User: The target is a UDENN domain-containing protein from flowering plants: MASPGSVPARTIPRPDAIRRWVFAFCIIRFDLEQGQVIEECFPADSICTEQQLIIAFSSFPDSMSHHHPRHRTSIHDSIFFFRFPSSGADEGFLYGYVFNRQRQDERLPRGGEQKSVVILSHYPYTSVFRPLLQILGPLCFDIGRTALELVASHVAAWPQPVPGSTMDLPIGGASFALISRRPR

The starting design is a 90-residue minibinder: DLVLDEEDIEDIIDFLVDRGVDRDDIEVKRVSPAEVEVYFRASSGNVFVLFPSAFDIDTLVVLRLSDSGPINLDPPLTLDNLGPPDDVPL

Here is the predicted structure of the unmutated complex.
Amino acid sequence: MASPGSVPARTIPRPDAIRRWVFAFCIIRFDLEQGQVIEECFPADSICTEQQLIIAFSSFPDSMSHHHPRHRTSIHDSIFFFRFPSSGADEGFLYGYVFNRQRQDERLPRGGEQKSVVILSHYPYTSVFRPLLQILGPLCFDIGRTALELVASHVAAWPQPVPGSTMDLPIGGASFALISRRPR
Amino acid sequence: DLVLDEEDIEDIIDFLVDRGVDRDDIEVKRVSPAEVEVYFRASSGNVFVLFPSAFDIDTLVVLRLSDSGPINLDPPLTLDNLGPPDDVPL
């Protein structure tokens, strides 16, 4: 019965292992009574209270992908990003890369649900984080926090970004191939 | 305020053509003012997508979608649907 030499397939990475690329992953729920609520954060406790407010507010579209509702049951996804100064003078920005899903369904307890999956990073690697969100976003809606841990385990294995280099960024059985178009 | 304009997109198309991709095998999908997805079929028959961004102009990220077949501009990107890393033509 025991598998010789096997270790658990899923490894929860140490908090600093992903920081070459990602500061934190978050799942944020819109609650009709409480508003935007951060329901998951990996690594835990990565975001101070003041930043939590900015991130929660910024991770939802303003008002109106649904100015004219199209169906009684619908799913609407969007990807967008925001940034804010991360700390005191000249520390740079914290970027948030957001996958937002709005689901309307009269059979759900509150007529629908709205959640955002957020990648927080100090780096403006939009070309990496957009496709990563296309993988992570729907996965989070399927399996919740487990998706964050799974994707984080892949990001933890990514090599340090080096300007001007070509590198592979493994994700599952595949990889992103990063190709730098170094200025001449 | 950053935008990938048509000249930027044409530069990316030219980058692919210079590396042997047929212009008729390149399709562009705009996803925001600053971001496009560029789908192409390499001479191998494999389909790839680039994720150019005005915020990350010096870096291209390439993902292999399938071994061969018609270009799909709305591919599901899941851990199970991505092809293995093979020789990227770039």
């Amino acid at each position: 019965m025991a598998s010789p030499g096997s270790v658990p397939a899923r490894t929860i990475p140490r908090p600093d292992a992903i920081r070459r690329w990602v500061f934190a992953f978050c799942i944020i729920r819109f609650d009709l009574e409480q508003g935007q609520v951060i329901e998951e954060c990996f690594p835990a406790d990565s975001i101070c209270t003041e930043q939590q407010l900015i991130i929660a507010f910024s991770s939802f579209p303003d008002s109106m992908s649904h100015h004219h509702p199209r169906h009684r049951t619908s799913i609407h996804d969007s990807i967008f990003f925001f940034r804010f100064p991360s700390s005191g003078a000249d520390e740079g920005f914290l970027y948030g890369y957001v996958f937002n899903r709005q689901r309307q369904d009269e059979r759900l307890p509150r007529g629908g649900e709205q959640k955002s999956v957020v990648i927080l990073s100090h780096y403006p690697y939009t070309s990496v984080f957009r496709p990563l969100l296309q993988i992570l976003g729907p996965l989070c809606f399927d399996i919740g926090r487990t998706a964050l841990e799974l994707v984080a385990s892949h990001v933890a294995a990514w090599p340090q970004p080096v300007p001007g280099s070509t590198m592979d960024l493994p994700i599952g059985g595949a990889s992103f191939a990063l190709i730098s178009r170094r200025p001449r | 305020d950053l935008v990938l304009d048509e000249e930027d997109i044409e530069d990316i198309i030219d980058f692919l053509v210079d590396r042997g991709v047929d212009r008729d095998d390149i399709e562009v999908k705009r996803v925001s003012p600053a971001e496009v997805e560029v789908y192409f079929r390499a001479s191998s028959g494999n389909v790839f997508v680039l994720f150019p961004s005005a915020f990350d102009i010096d870096t291209l990220v390439v993902l292999r979608l399938s071994d061969s077949g018609p270009i799909n501009l709305d591919p599901p990107l899941t851990l199970d649907n991505l092809g293995p890393p093979d020789d990227v033509p770039l």

Where do they meet?

Advisor: The binder's fourth strand pairs with the target strand carrying Ala177 and Ile179. Its sheet and loops also cover the target helix around Ser127 and Arg130, and a hydrophobic patch at Ile135, Leu150 and Ile171. All structures and binding outcomes here are computed, not measured.

User: Binder Asn46 has no steady target contact, and Thr59, on the fourth strand, touches target Leu178. How would Asn46Asp/Thr59Phe change the interaction?

Advisor: It would strengthen it, by prediction, so this becomes the parent. Phe59 reaches target Trp21, Tyr125, Leu178 and Pro161 through Pro163, and hydrogen-bonds to Ser127 through backbone. Asp46 makes no steady contact. Added burial at 59 is the likelier cause, though neither mutation is isolated.

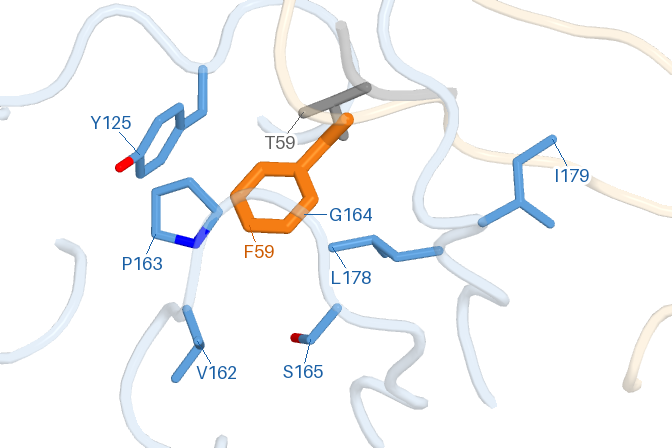
Thr59Phe near target Tyr125, Pro163 and Leu178, with the old side chain gray, the new one orange and target residues blue. In every panel, a dashed line is a polar contact in that particular model; the text counts only contacts that most of the models share.

User: Binder Glu37 grazes target Arg130 and Gln134, while loop residue Leu79 sits against Ile135, Leu150 and Ile171. Is Glu37Ile/Leu79Val an upgrade?

Advisor: No, it's a large predicted downgrade, with no reliable binding mode. Valine may underfill the patch, or isoleucine may suit its polar neighbors poorly.

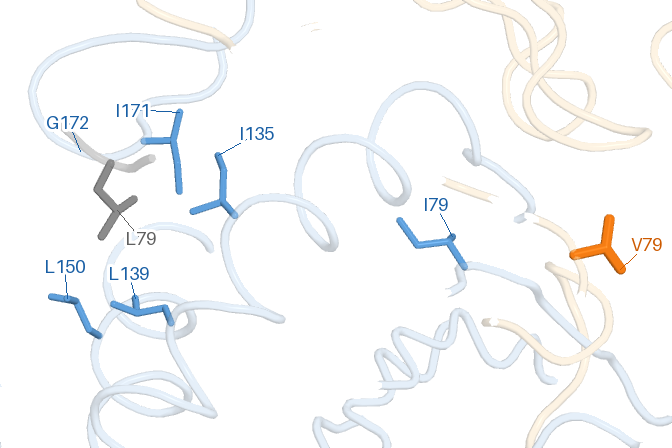
Leu79Val on the parent's pose, near target Ile135, Leu150 and Ile171.

User: Binder Phe55, in a loop, rests on target Phe81. Is Phe55His an improvement or a regression?

Advisor: A severe predicted regression, leaving no dependable pose. Histidine keeps a ring but is more polar, so this contact probably needs hydrophobicity.

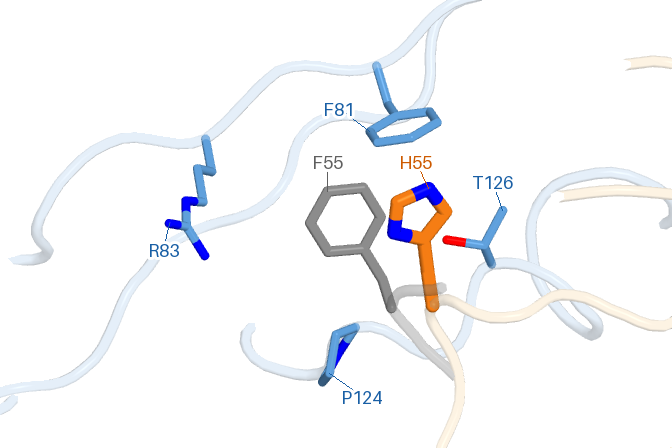
Phe55His beside target Phe81, Pro124 and Thr126.

User: Binder Glu35 touches target Phe81 and salt-bridges Arg130; Leu77 lies against Pro131 and Gln134. Does Glu35Lys/Leu77Ala lose or gain affinity?

Advisor: It loses a great deal of predicted affinity, and its placement is uncertain. Lysine would face a like charge, and alanine would cover less of the helix. Either could be responsible.

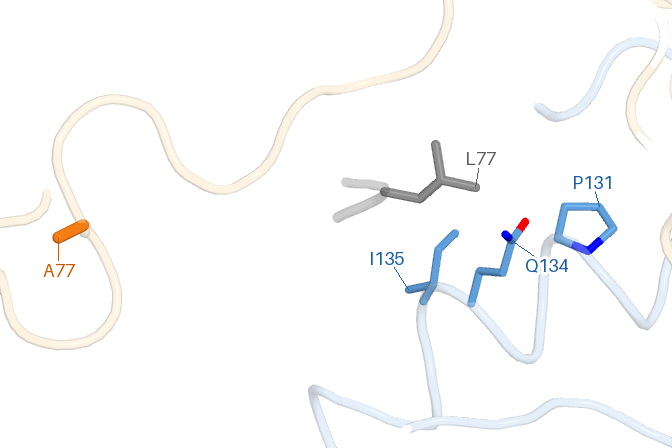
Leu77Ala on the parent's pose, near target Pro131, Gln134 and Ile135.

User: Binder Phe51, on the third strand, contacts target Ser127 and Pro131, and Leu79 occupies the Ile135 patch. What would Phe51Arg/Leu79Ala do?

Advisor: It would greatly weaken predicted binding, with no convincing complex. Both mutations remove hydrophobic surface, a plausible cause, but their effects can't be separated.

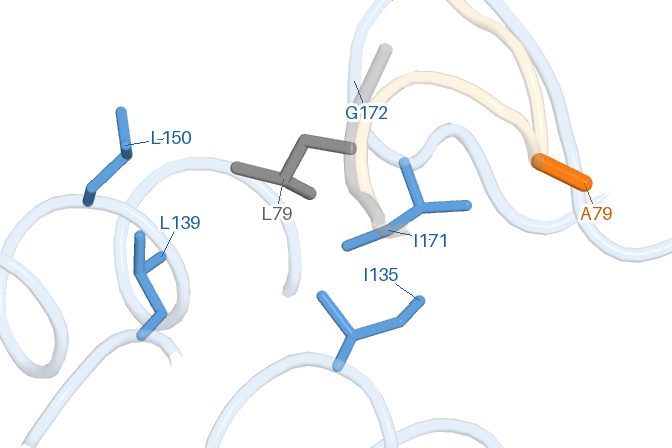
Leu79Ala on the parent's pose, near target Ile135, Leu150 and Ile171.

User: In the binder loop before the fourth strand, Ile57 brushes target Arg181 and Asp58 touches Pro163. Is Ile57Trp/Asp58Leu an upgrade?

Advisor: No, it's a steep predicted downgrade, without a trustworthy pose. Tryptophan's bulk or the loss of aspartate's charge might disturb the loop.

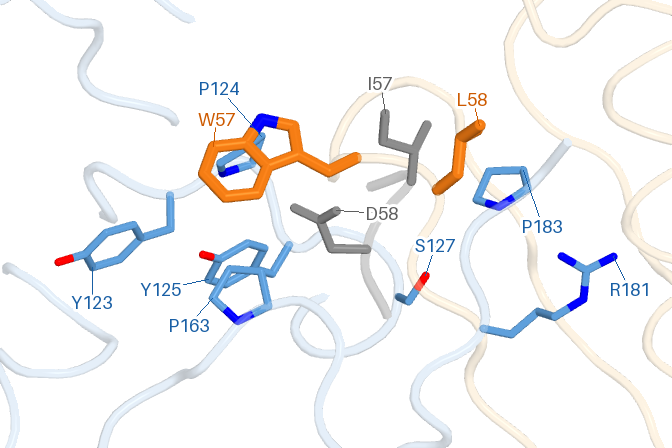
Ile57Trp/Asp58Leu on the parent's pose, near target Pro163, Arg181 and Pro183.

User: Given Ile57's light contact with target Arg181, is Ile57Asp alone an improvement or a regression?

Advisor: A major predicted regression, with no settled binding mode. So faint a contact doesn't explain it; isoleucine may help shape the loop.

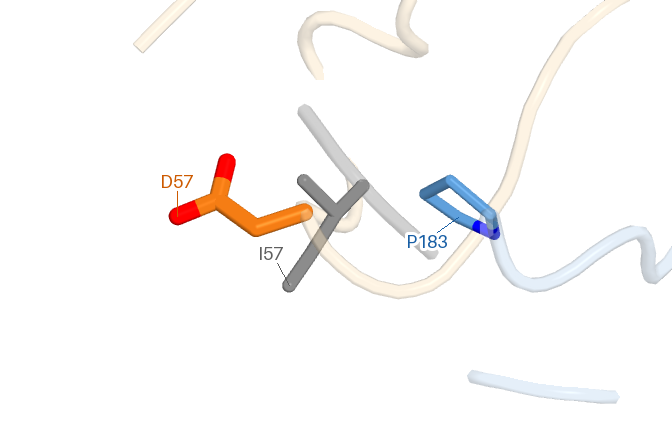
Ile57Asp on the parent's pose, near target Pro183.

User: Back at the contact with target Phe81, does Phe55Asp lose or gain affinity?

Advisor: Predicted affinity falls sharply, and no reliable pose emerges. As with histidine, a polar group probably makes a poor partner for the target's ring.

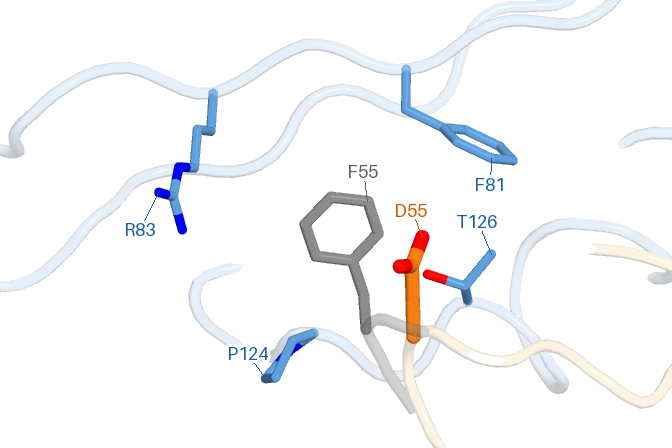
Phe55Asp beside target Phe81, Pro124 and Thr126.

User: Binder Phe59 spans target Trp21, Tyr125, Leu178 and the Pro163 loop. How would Phe59Met change the interaction?

Advisor: It would strengthen it greatly in the model, making this the new parent. Met59 contacts just Tyr125, Ser127 and Leu178. Binder Asp58 gains target Arg182, while Asp56 lets go of Ser127. Methionine, longer than threonine and more flexible than phenylalanine, probably fills the space with less strain.

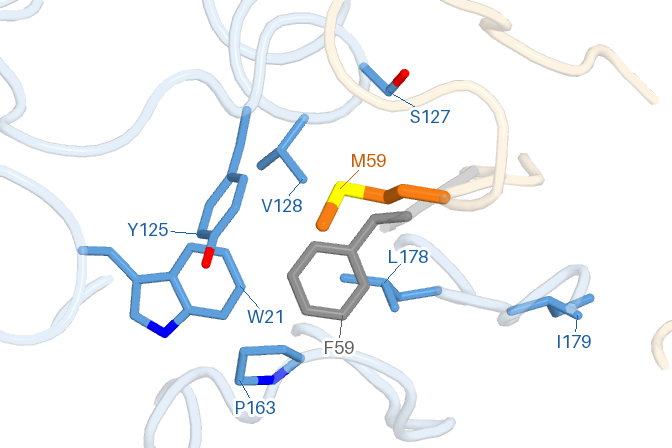
Phe59Met among target Tyr125, Ser127 and Leu178.

User: Binder Glu35, on the second strand, still salt-bridges target Arg130. Is Glu35Gln an upgrade?

Advisor: No, it's a large predicted downgrade. Gln35 hydrogen-bonds to Arg130 and the target's Ile79 backbone, and touches Phe81. Binder Glu37 takes over the salt bridge but loses its hydrogen bond to Gln134. The negative charge seems to matter specifically at 35, which also fits the lysine variant.

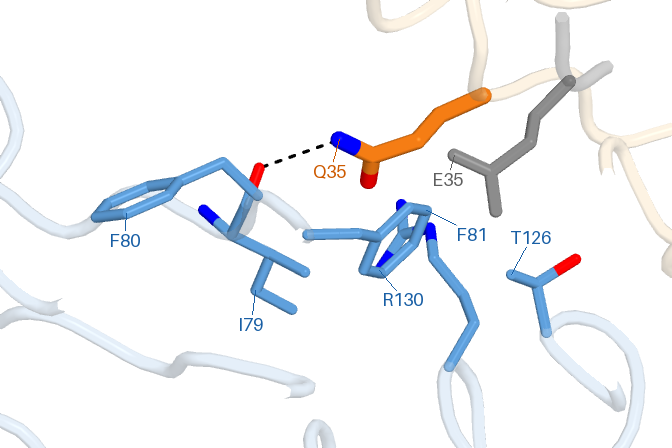
Glu35Gln near target Ile79, Phe81 and Arg130.

User: Binder Leu60 pairs its backbone with target Ile179 and leans on Arg181. Is Leu60Ile an improvement or a regression?

Advisor: A large predicted regression. Ile60 keeps both interactions and adds packing against Ile179, but binder Phe15, Asp58 and Leu77 lose contact with target Arg181, Arg182 and Pro131, respectively. Branching nearer the backbone may shift how the binder sits.

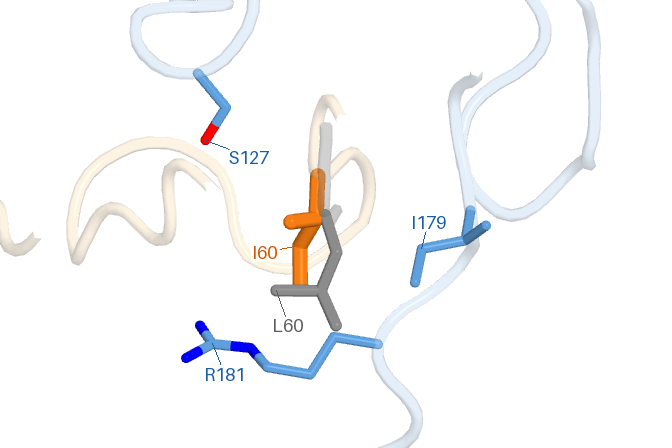
Leu60Ile beside target Ile179 and Arg181.

User: Binder Phe55 now touches target Phe81 and Thr126, and Leu79 touches Ile135, Leu150, Ile171 and Gly172. Does Phe55Val/Leu79Phe lose or gain affinity?

Advisor: It loses substantial predicted affinity. Both positions keep their partners and Val55 adds Pro124, but the binder's Glu37 bond to Gln134 and Asp58 contact with Arg182 disappear. Hydrophobicity alone seems insufficient: valine may be too small, or phenylalanine too large.

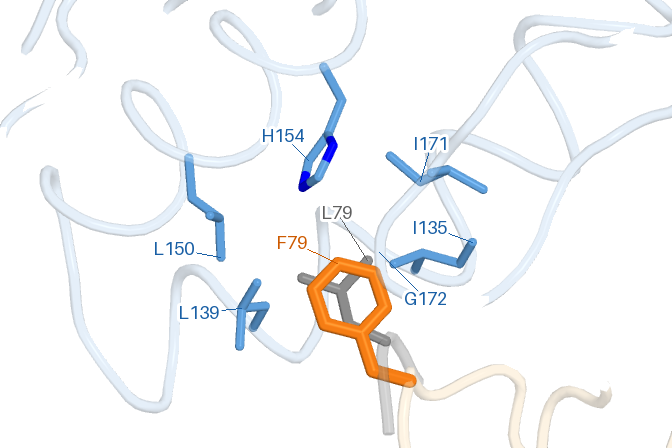
Leu79Phe against target Ile135, Leu150 and Ile171.

User: Ile12, in the binder's first helix, only skims target Arg181, and Leu79 sits in its patch. What would Ile12Val/Leu79Glu do?

Advisor: It would badly weaken predicted binding, leaving no credible pose. Burying a charge among hydrophobic residues is the likelier problem, though Val12 could contribute.

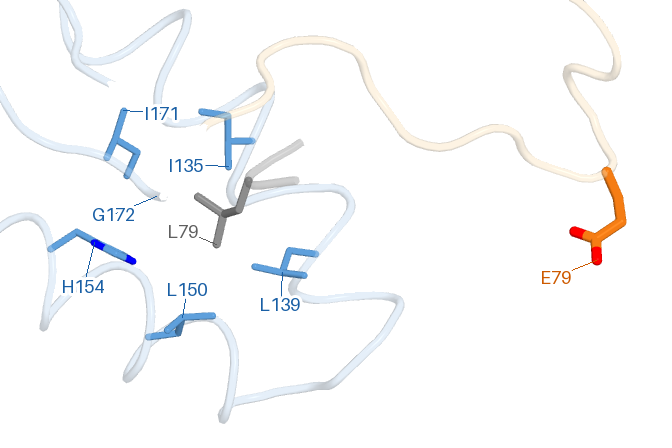
Leu79Glu on the parent's pose, near target Ile135, Leu150 and Ile171.

User: Binder Leu60 lies by target Ile179 and Arg181, and loop residue Gly83 grazes Gly173 and Ala174. Is Leu60Glu/Gly83Tyr an upgrade?

Advisor: No, it's a heavy predicted downgrade, with the complex left uncertain. Glutamate may not reproduce leucine's fit, or tyrosine may restrict a loop that needs glycine.

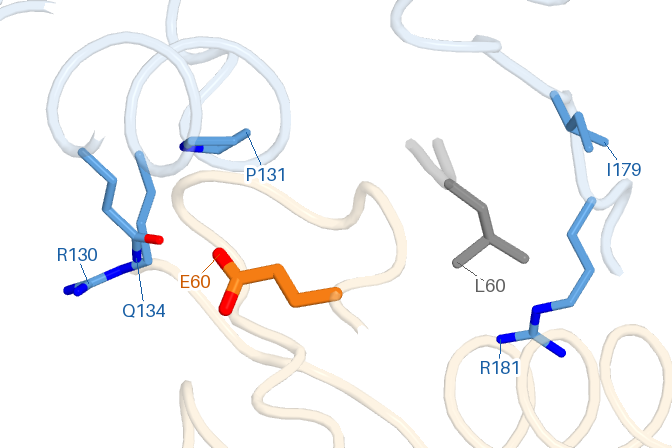
Leu60Glu on the parent's pose, near target Ile179 and Arg181.

User: Binder Pro52, on the third strand, hardly contacts target Ser127. Is Pro52Ala an improvement or a regression?

Advisor: A predicted improvement, and it is kept. Ala52 stays just as peripheral, but binder Glu35 and Ser53 now pack against target Thr126, and Phe51 against Arg130. Ser53's hydrogen bond and Phe55's contact with Thr126 are lost. Removing proline probably relaxes the strand and repositions its neighbors.

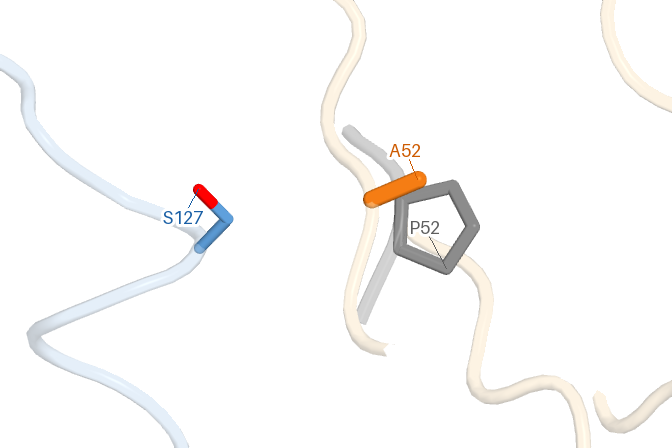
Pro52Ala beside target Ser127.

User: Which design is best overall?

Advisor: Asn46Asp/Pro52Ala/Thr59Met, which has a confidently modelled interface and is predicted to bind far better than the start: DLVLDEEDIEDIIDFLVDRGVDRDDIEVKRVSPAEVEVYFRASSGDVFVLFASAFDIDMLVVLRLSDSGPINLDPPLTLDNLGPPDDVPL

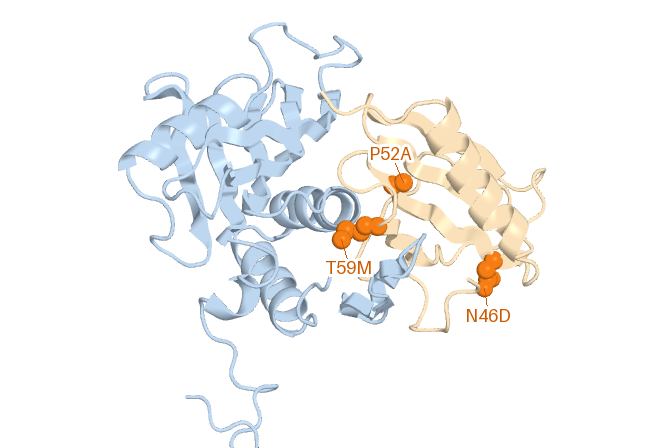
The final complex, target pale blue and binder pale orange, with mutated side chains as orange spheres.

User: What does this target want from a binder?

Advisor: The predictions favor a strand whose backbone, at binder positions 58, 60 and 62, pairs with target Arg181, Ile179 and Ala177. Along it, they favor flexible, hydrophobic Met59 against Tyr125 and Leu178, and leucine over isoleucine at 60. Nearby, they favor Glu35's negative charge facing Arg130, Phe55's nonpolar ring against Phe81, Ile57 in the loop and alanine over proline at 52.

Binder Phe51 and Leu77 on the target helix, Leu79 in the hydrophobic patch, and Asp58, now salt-bridging Arg181 and Arg182, also look worth keeping, though each changes only alongside another mutation.

The predictions disfavor polar residues at 55, aspartate at 57 and removing the charge at 35. Even conservative swaps can be costly, and extra contacts don't guarantee a better fit.